Nanobody substitutions against a Nocardioides HEAT repeat protein

The nanobody covers a largely helical surface of a HEAT repeat domain-containing protein from Nocardioides sp. KC13, where hydrophobic side chains lie among charged residues and exposed loop backbone.

Target sequence: MIATATELLGLLADESPESVRRIRHDTAPAEVWLEVLQRAPEHADTVALNKALPLTVLRVLAKSEDSRVRFAVVQKKRLSSDLLTQLATDPDEGIRLAVAEHRNTAQSTLRTLATDSWDRVRDAAERRLEDKSGS

Starting nanobody: QVQLVESGGGLVQAGGSLRLSCAASGITIFYYDMGWYRQAPGKERELVAGILPMSSRTYYADSVKGRFTISRDNAKNTVYLQMNSLKPEDTAVYYCAASSTLDDDFDYWGQGTQVTVSS

Predicted complex (target, then binder):
């Protein structure tokens, strides 16, 4: 567990395999993640790779100007359906495709994505609507 | 099928340099943890260097820090290991490895390339 923003910043500055392992897997309080994102926003792409981020942190990262950060968010298996609905209108078509493929995406959001401008997003959403109605 | 194919190994004198390449197919390396491991005869396979998915963040074993550099070319779907100031103890088979960023713990491995450092 990472207890403070100072500890997390130390891990982010270190190039050891152990520091990277802790960044990827350790839990931390939401306020620790949020403080680091405010103080050192250049680390957002690395922070987004942590597998235990609280939902409140994921909501902040989902609004990042960096599509790499938003893409890391949409890959999280524990993403809430309301955050997926927010990401369904993302300007990046790859992120919208990931939303259409996500297990937690609401049916109403999939219906919206079935009218997307990109045919790959429409096709993925239609397949998911068939799967959800069949399951 | 995921395939990782290493190249660039060989015989080199101590103090010399080599650049290893790992050409990947079946995955897009940008989205994967990519790394180099090595195994000397009679020893366990050990991490040498890694690069995080979707990021330029790298990490290194203490024994190679400052001498080796991992890098990624997304357009060629290839990972590199630049090895400088080579020592006889760097002699090993070097393996490229990939791990998924998803919850699944997938390890994909190349067949390896031999690096031999003579004194």
């Amino acid at each position: 567990m990472i207890a403070t923003a100072t500890e997390l910043l130390g891990l982010l500055a270190d190039e050891s395999p152990e520091s990277v392992r802790r960044i990827r897997h350790d839990t931390a309080p939401a306020e620790v993640w949020l403080e680091v994102l405010q103080r050192a926003p250049e680390h957002a792409d690395t922070v987004a790779l942590n597998k235990a981020l609280p939902l409140t942190v994921l909501r902040v990262l989902a609004k990042s100007e960096d599509s790499r950060v938003r893409f890391a968010v949409v890959q999280k298996k524990r993403l809430s359906s309301d955050l997926l609905t927010q990401l369904a209108t993302d300007p990046d078509e790859g992120i919208r495709l990931a939303v259409a493929e996500h297990r937690n995406t609401a049916q109403s959001t999939l219906r919206t994505l079935a009218t997307d401008s990109w045919d790959r997003v429409r096709d993925a959403a239609e397949r998911r609507l068939e799967d959800k109605s069949g399951s | 099928q995921v395939q990782l194919v290493e190249s660039g190994g060989g015989l080199v004198q101590a103090g010399g340099s080599l650049r290893l390449s790992c050409a990947a197919s079946g995955i897009t390396i940008f989205y994967y943890d990519m790394g180099w491991y090595r195994q000397a005869p009679g020893k366990e396979r050990e991490l040498v260097a890694g690069i995080l998915p979707m990021s330029s963040r790298t990490y290194y074993a203490d024994s190679v820090k400052g001498r080796f550099t991992i890098s990624r070319d997304n357009a060629k779907n290839t990972v590199y290991l630049q090895m400088n100031s080579l020592k006889p103890e760097d002699t090993a088979v070097y393996y490229c490895a990939a791990s998924s960023t998803l919850d699944d713990d997938f390890d994909y491995w190349g067949q390896g390339t031999q690096v031999t450092v003579s004194s």

Numbering is sequential along each chain, with no antibody scheme. All structures and effects here come from comparing computed models, and none is measured. Each mutant is made from, and compared with, the template, meaning the best design so far.

At the start, CDR2 lies across the target's Leu12, Pro17, Val20, Leu49, Phe71 and Ala72. CDR1 reaches target Arg24, Arg68 and Phe71, while the framework meets target Glu15 and Pro17.

The first mutant has arginine in place of Pro53 and glycine in place of Met54, CDR2 residues that touch target Leu49 and target Phe71 and Ala72, respectively. Predicted affinity is about unchanged, and the template stays. Arg53 sits near the like charge of target Arg24, and Gly54 only grazes the surface. New contacts from the binder's Arg57 and Thr58 may offset these apparent costs.

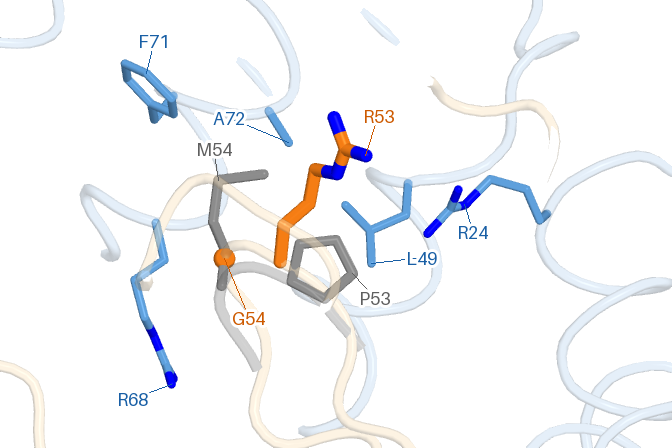
Arg53 and Gly54 near target Arg24, Leu49 and Phe71, with old side chains gray, new ones orange and target residues blue. These views use one predicted model apiece and draw its polar contacts as dashes; a bond that most other predictions lack is treated as absent in the text.

Next comes lysine in place of Arg57, which touches target Leu12 and hydrogen-bonds to the backbone of Leu11, Leu12 and Asp14. This is expected to enhance affinity greatly, and the mutant becomes the template. Lys57 keeps the bonds to Leu12 and Asp14 and lies against target Val20 and Thr46, while binder Ser55 gains a hydrogen bond to Thr46. The slimmer amine probably fits this site better than a broad guanidinium while still serving the backbone carbonyls.

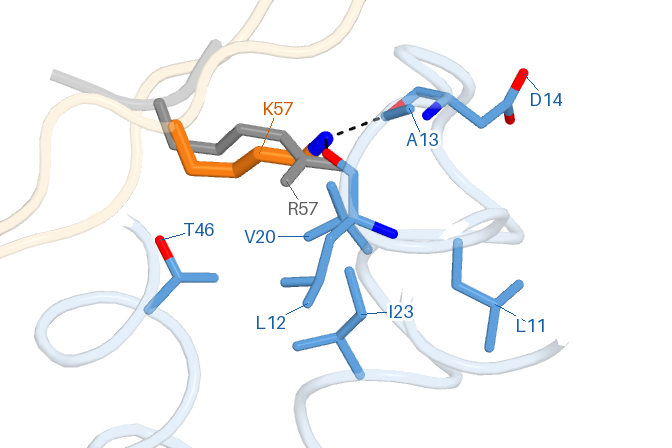
Lysine in place of Arg57, with target Leu12, Asp14, Val20 and Thr46.

Proline then goes in place of Leu52, which rests on target Val20, Arg24 and Leu49. The mutant is far less likely to bind, by the model, and is dropped. It has no reliable placement on the target. Proline probably fills leucine's space poorly and may also distort CDR2.

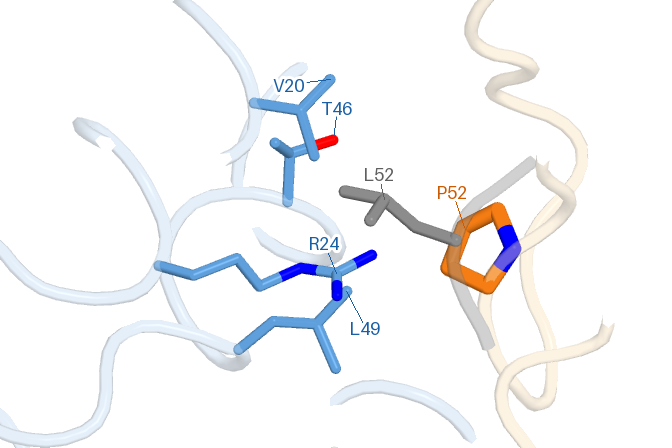
Proline in place of Leu52, with target Val20, Arg24 and Leu49.

Another mutant has leucine in place of Met54, now touching target Phe71, and alanine in place of Ser55, which contacts target Asp45 and bonds to Thr46. The pair is computed to be favorable and joins the template. Leu54 spans target Leu49, Phe71 and Ala72, Ala55 stays against Asp45, and binder Ser56 gains a backbone hydrogen bond to Asp45. Branched leucine plausibly suits this hydrophobic patch, though the two substitutions are not separated here.

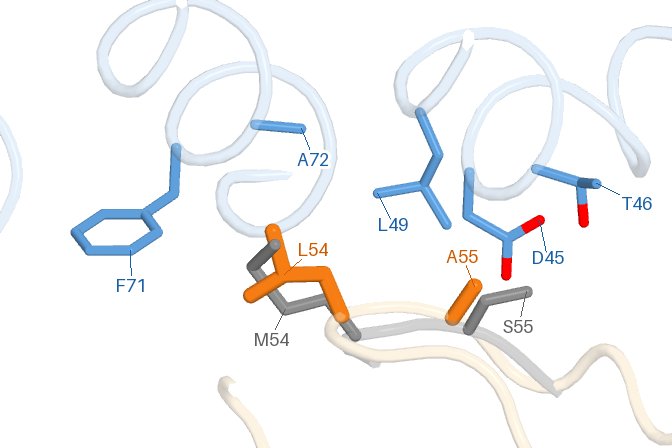
Leu54 and Ala55 with target Asp45, Thr46, Leu49, Phe71 and Ala72.

Tryptophan in place of Leu54 changes the residue covering target Leu49, Phe71 and Ala72. It is expected to reduce affinity, so leucine stays. Trp54 reaches the same residues, but binder Leu52 loses touch with target Arg24, suggesting that the bulky ring shifts the loop.

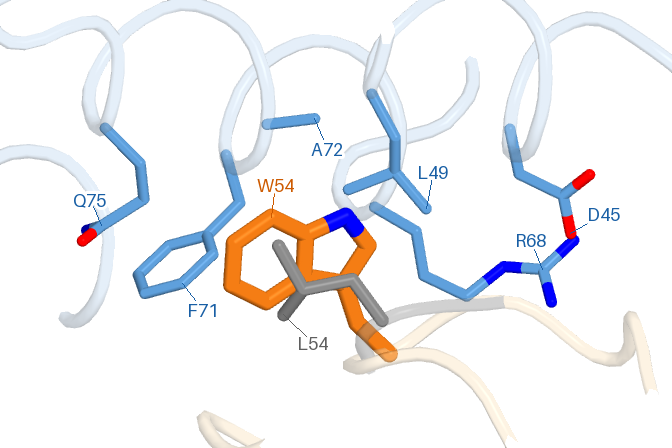
Tryptophan in place of Leu54, with target Leu49, Phe71 and Ala72.

Valine in place of Ala55, beside target Asp45, is paired with glycine in place of Lys57, which bonds to the target's Leu12 and Asp14 backbone. This is expected to be a much weaker binder and is set aside. The model cannot settle on a complex. Losing the lysine's bonds is a likely cause, although valine could also crowd Asp45.

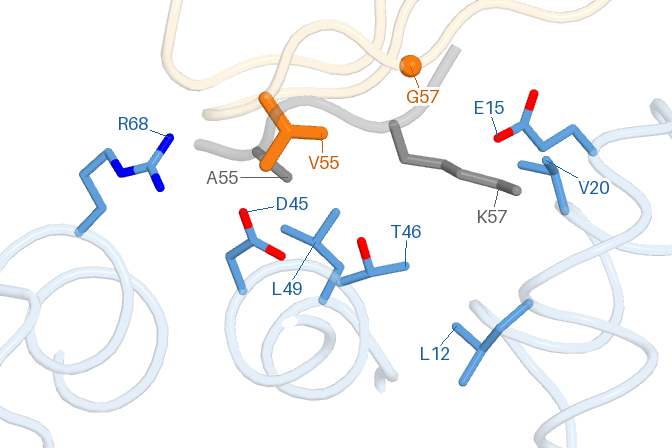
Val55 and Gly57 with target Leu12, Val20, Asp45 and Thr46.

The following mutant has leucine in place of Asp33, the CDR1 salt-bridge partner of target Arg24, and phenylalanine in place of Leu54 on the hydrophobic patch. Together they are predicted to be very harmful, and neither is kept. Leu33 hardly reaches Arg24, which pairs with binder Asp104 instead. Phe54 misses target Phe71, and binder Ser56 loses its backbone bond to target Asp45. The missing charge, the larger ring or both could be responsible.

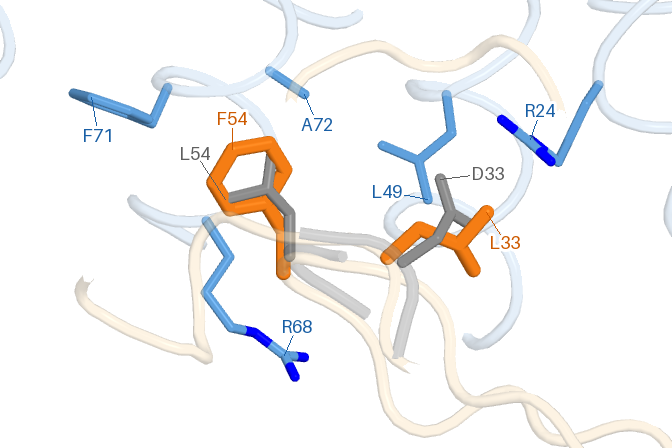
Leu33 and Phe54 with target Arg24, Leu49, Phe71 and Ala72.

Serine in place of Ala55, against target Asp45, comes with glycine in place of Thr101, a CDR3 residue that grazes target Lys51. The computed effect is neutral, leaving the template as it is. Ser55 still touches Asp45, though binder Ser56 loses its backbone bond there, and Gly101 only brushes target Arg24. Serine appears small enough for position 55.

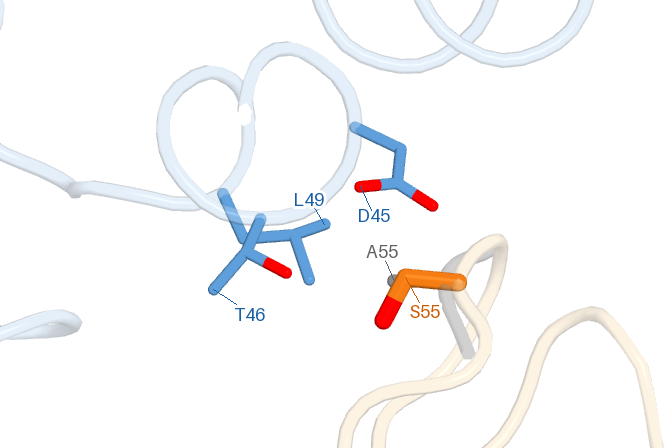
Serine in place of Ala55, with target Asp45, Thr46 and Leu49.

Further along CDR3, tyrosine goes in place of Asp103 and glutamate in place of Asp104, neither of which has a lasting target contact. The pair is predicted to be harmless but is not adopted. The new side chains also fail to engage the target, which probably explains the indifference.

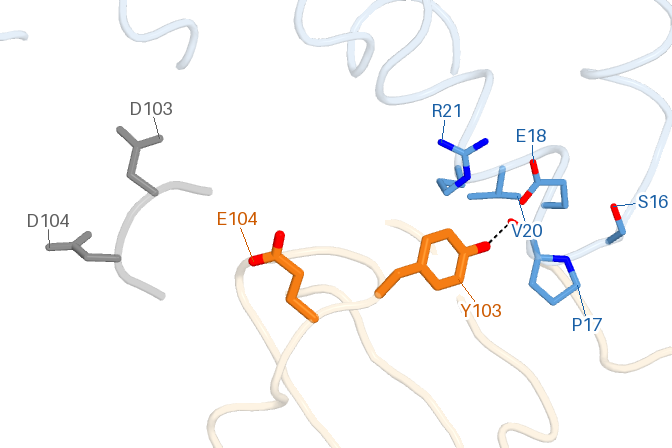
Tyr103 and Glu104 near target Pro17, Glu18 and Arg21, with the old binder laid onto the new pose.

Back in CDR2, tyrosine in place of Leu52 and phenylalanine in place of Leu54 change the residues covering target Val20, Arg24, Leu49, Phe71 and Ala72. The result is computed to be strongly unfavorable, and both leucines stay. No dependable binding arrangement emerges. The rings may be too bulky to share the surface around Leu49, but their individual costs are unknown.

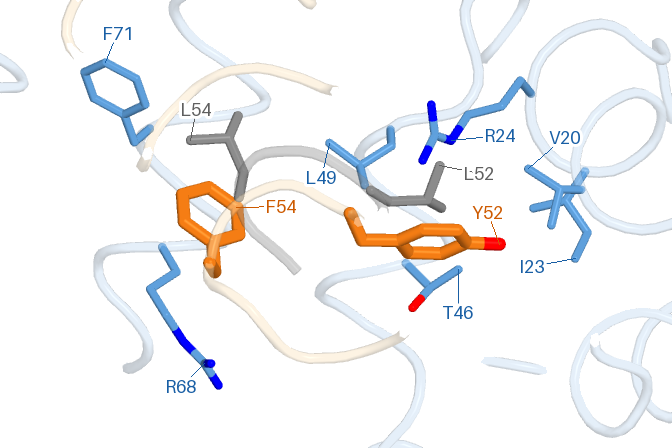
Tyr52 and Phe54 with target Val20, Arg24, Leu49 and Phe71.

Lysine in place of Leu102 alters a CDR3 residue that only skims target Lys51. Expected affinity hardly moves, so the template is retained. Lys102 stays just as marginal, perhaps too loosely placed for the like charges to matter.

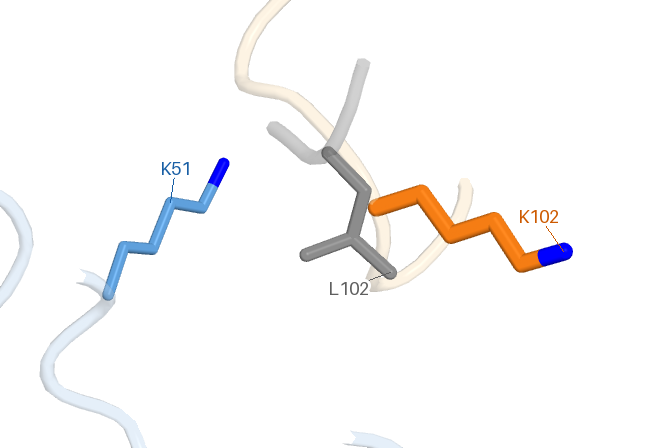
Lysine in place of Leu102, with target Lys51.

Glycine in place of Thr101, which lightly touches target Lys51, is now tried alone. The mutant is about as likely to bind as the template, by the model, and is not carried forward. Gly101 makes a backbone hydrogen bond to Lys51, a reminder that an added bond need not bring a predicted gain.

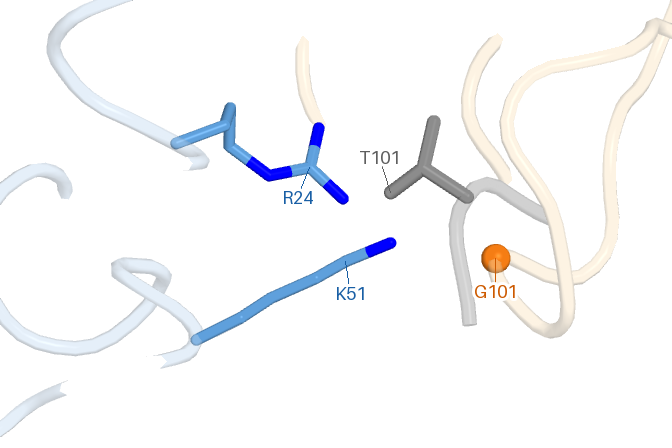
Glycine in place of Thr101, with target Arg24 and Lys51.

Serine in place of Asp103 removes a charge that has no stable partner on the target. This is computed to make no real difference, and aspartate stays. Ser103 finds no partner either. Binder Pro53 loses contact with target Leu49, as in the Tyr103/Glu104 and Lys102 mutants, so that contact seems dispensable.

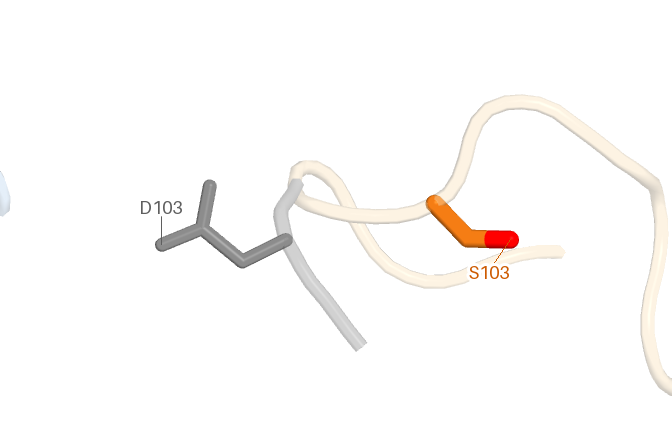
Serine in place of Asp103, with the old binder laid onto the new pose and no target residue close enough to draw.

Leucine in place of Phe30, a CDR1 residue lying against target Arg68, is combined with aspartate in place of Ser100, a CDR3 residue with no regular target contact. This mutant is expected to be a stronger binder and becomes the template. Neither new side chain holds a contact, so their own contacts do not explain the gain. An indirect effect on CDR3 is possible, since binder Leu102 now makes backbone hydrogen bonds to target Arg24 and Lys51.

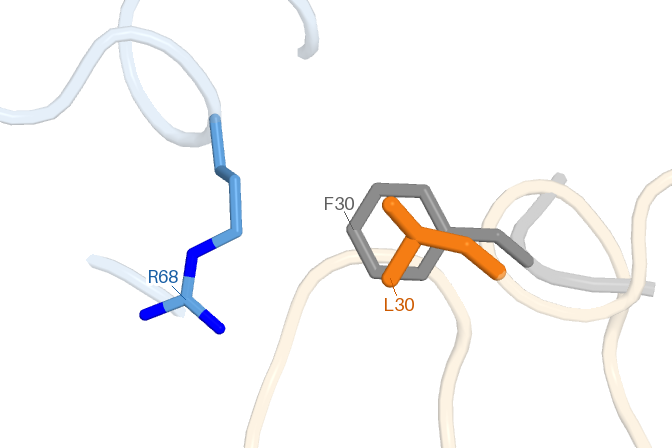
Leucine in place of Phe30, with target Arg68.

Alanine then goes in place of both Leu52, on target Val20, Arg24 and Leu49, and Tyr59, on target Pro17 and Val20. A large reduction in affinity is expected, and the template stands. The binder's position becomes uncertain, probably because the short side chains strip the hydrophobic cover from around Val20.

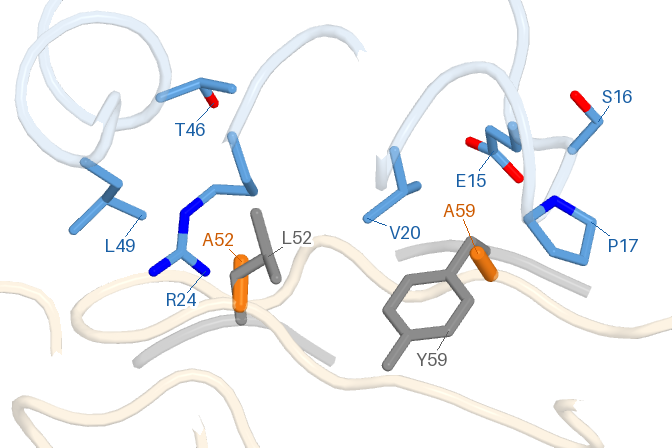
Ala52 and Ala59 with target Pro17, Val20, Arg24 and Leu49.

Tyrosine goes in place of both Ala55, which touches target Asp45, and Ser56, which hydrogen-bonds to it through backbone and side chain. By the model, binding becomes much less likely, and the pair is rejected. No convincing complex forms. This turn of CDR2 probably lies too close to the target to take both large rings.

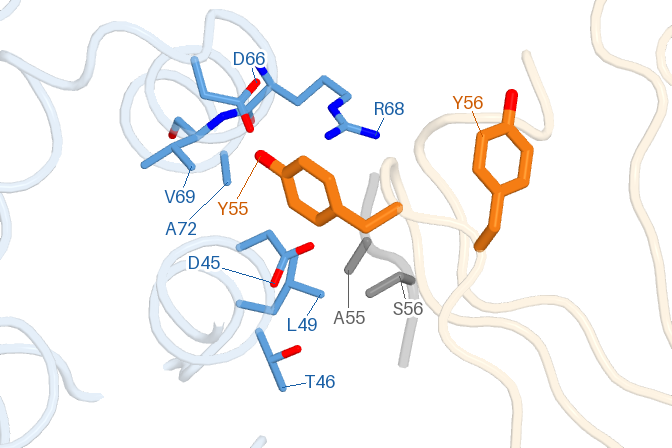
Tyr55 and Tyr56 with target Asp45, Thr46, Leu49 and Arg68.

Serine in place of Ala55, beside target Asp45, is combined with lysine in place of Leu102, which now touches target Arg24 and bonds to Arg24 and Lys51. The pair is predicted to be harmless, with no gain to carry forward. Ser55 adds a hydrogen bond to target Thr46, while Lys102 merely brushes Lys51. The changes may cancel, or both may matter little.

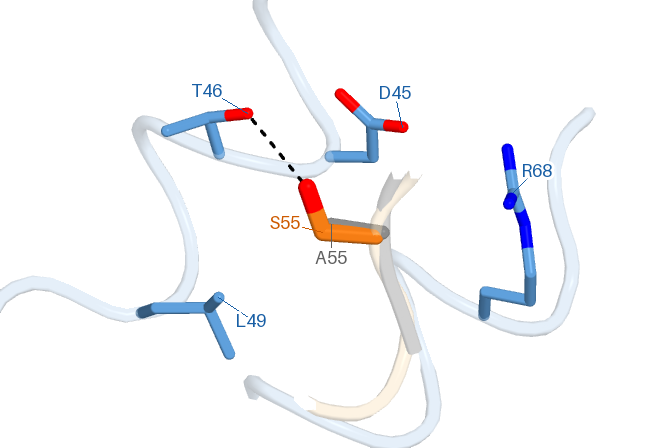
Serine in place of Ala55, with target Asp45, Thr46 and Leu49.

The best design overall carries Leu30, Leu54, Ala55, Lys57 and Asp100. Its interface is modelled with confidence, and it is expected to be a far stronger binder than the starting nanobody.

Final nanobody: QVQLVESGGGLVQAGGSLRLSCAASGITILYYDMGWYRQAPGKERELVAGILPLASKTYYADSVKGRFTISRDNAKNTVYLQMNSLKPEDTAVYYCAASDTLDDDFDYWGQGTQVTVSS

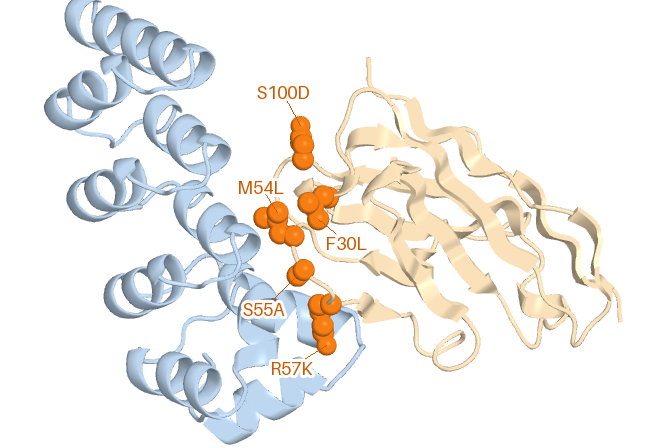
The final complex, with the target pale blue, the binder pale orange and side chains that differ from the start as orange spheres.

The predictions favor a binder whose CDR2 carries the interface. Lysine at 57, facing the target's Leu12 and Asp14 backbone, is the clearest single gain. Leucines at 52 and 54 suit the hydrophobic stretch from target Val20 through Leu49 to Phe71, and small residues suit the turn over target Asp45, with alanine or serine at 55 and serine at 56. Tyr59 on target Pro17 and Val20, and Asp33 opposite target Arg24, look worth keeping, though each is changed only alongside another substitution. Leu30 and Asp100 are favored as a pair, for unclear reasons.

The models argue against proline at 52 and tryptophan at 54 and, on the evidence of paired substitutions, against other aromatic rings at 52 and 54 to 56 or cutting back the side chains at 52, 57 and 59. Binder positions 101 to 104 tolerate the substitutions tried, even though CDR3 touches the target in the final model, where Asp103 forms a salt bridge with target Lys51.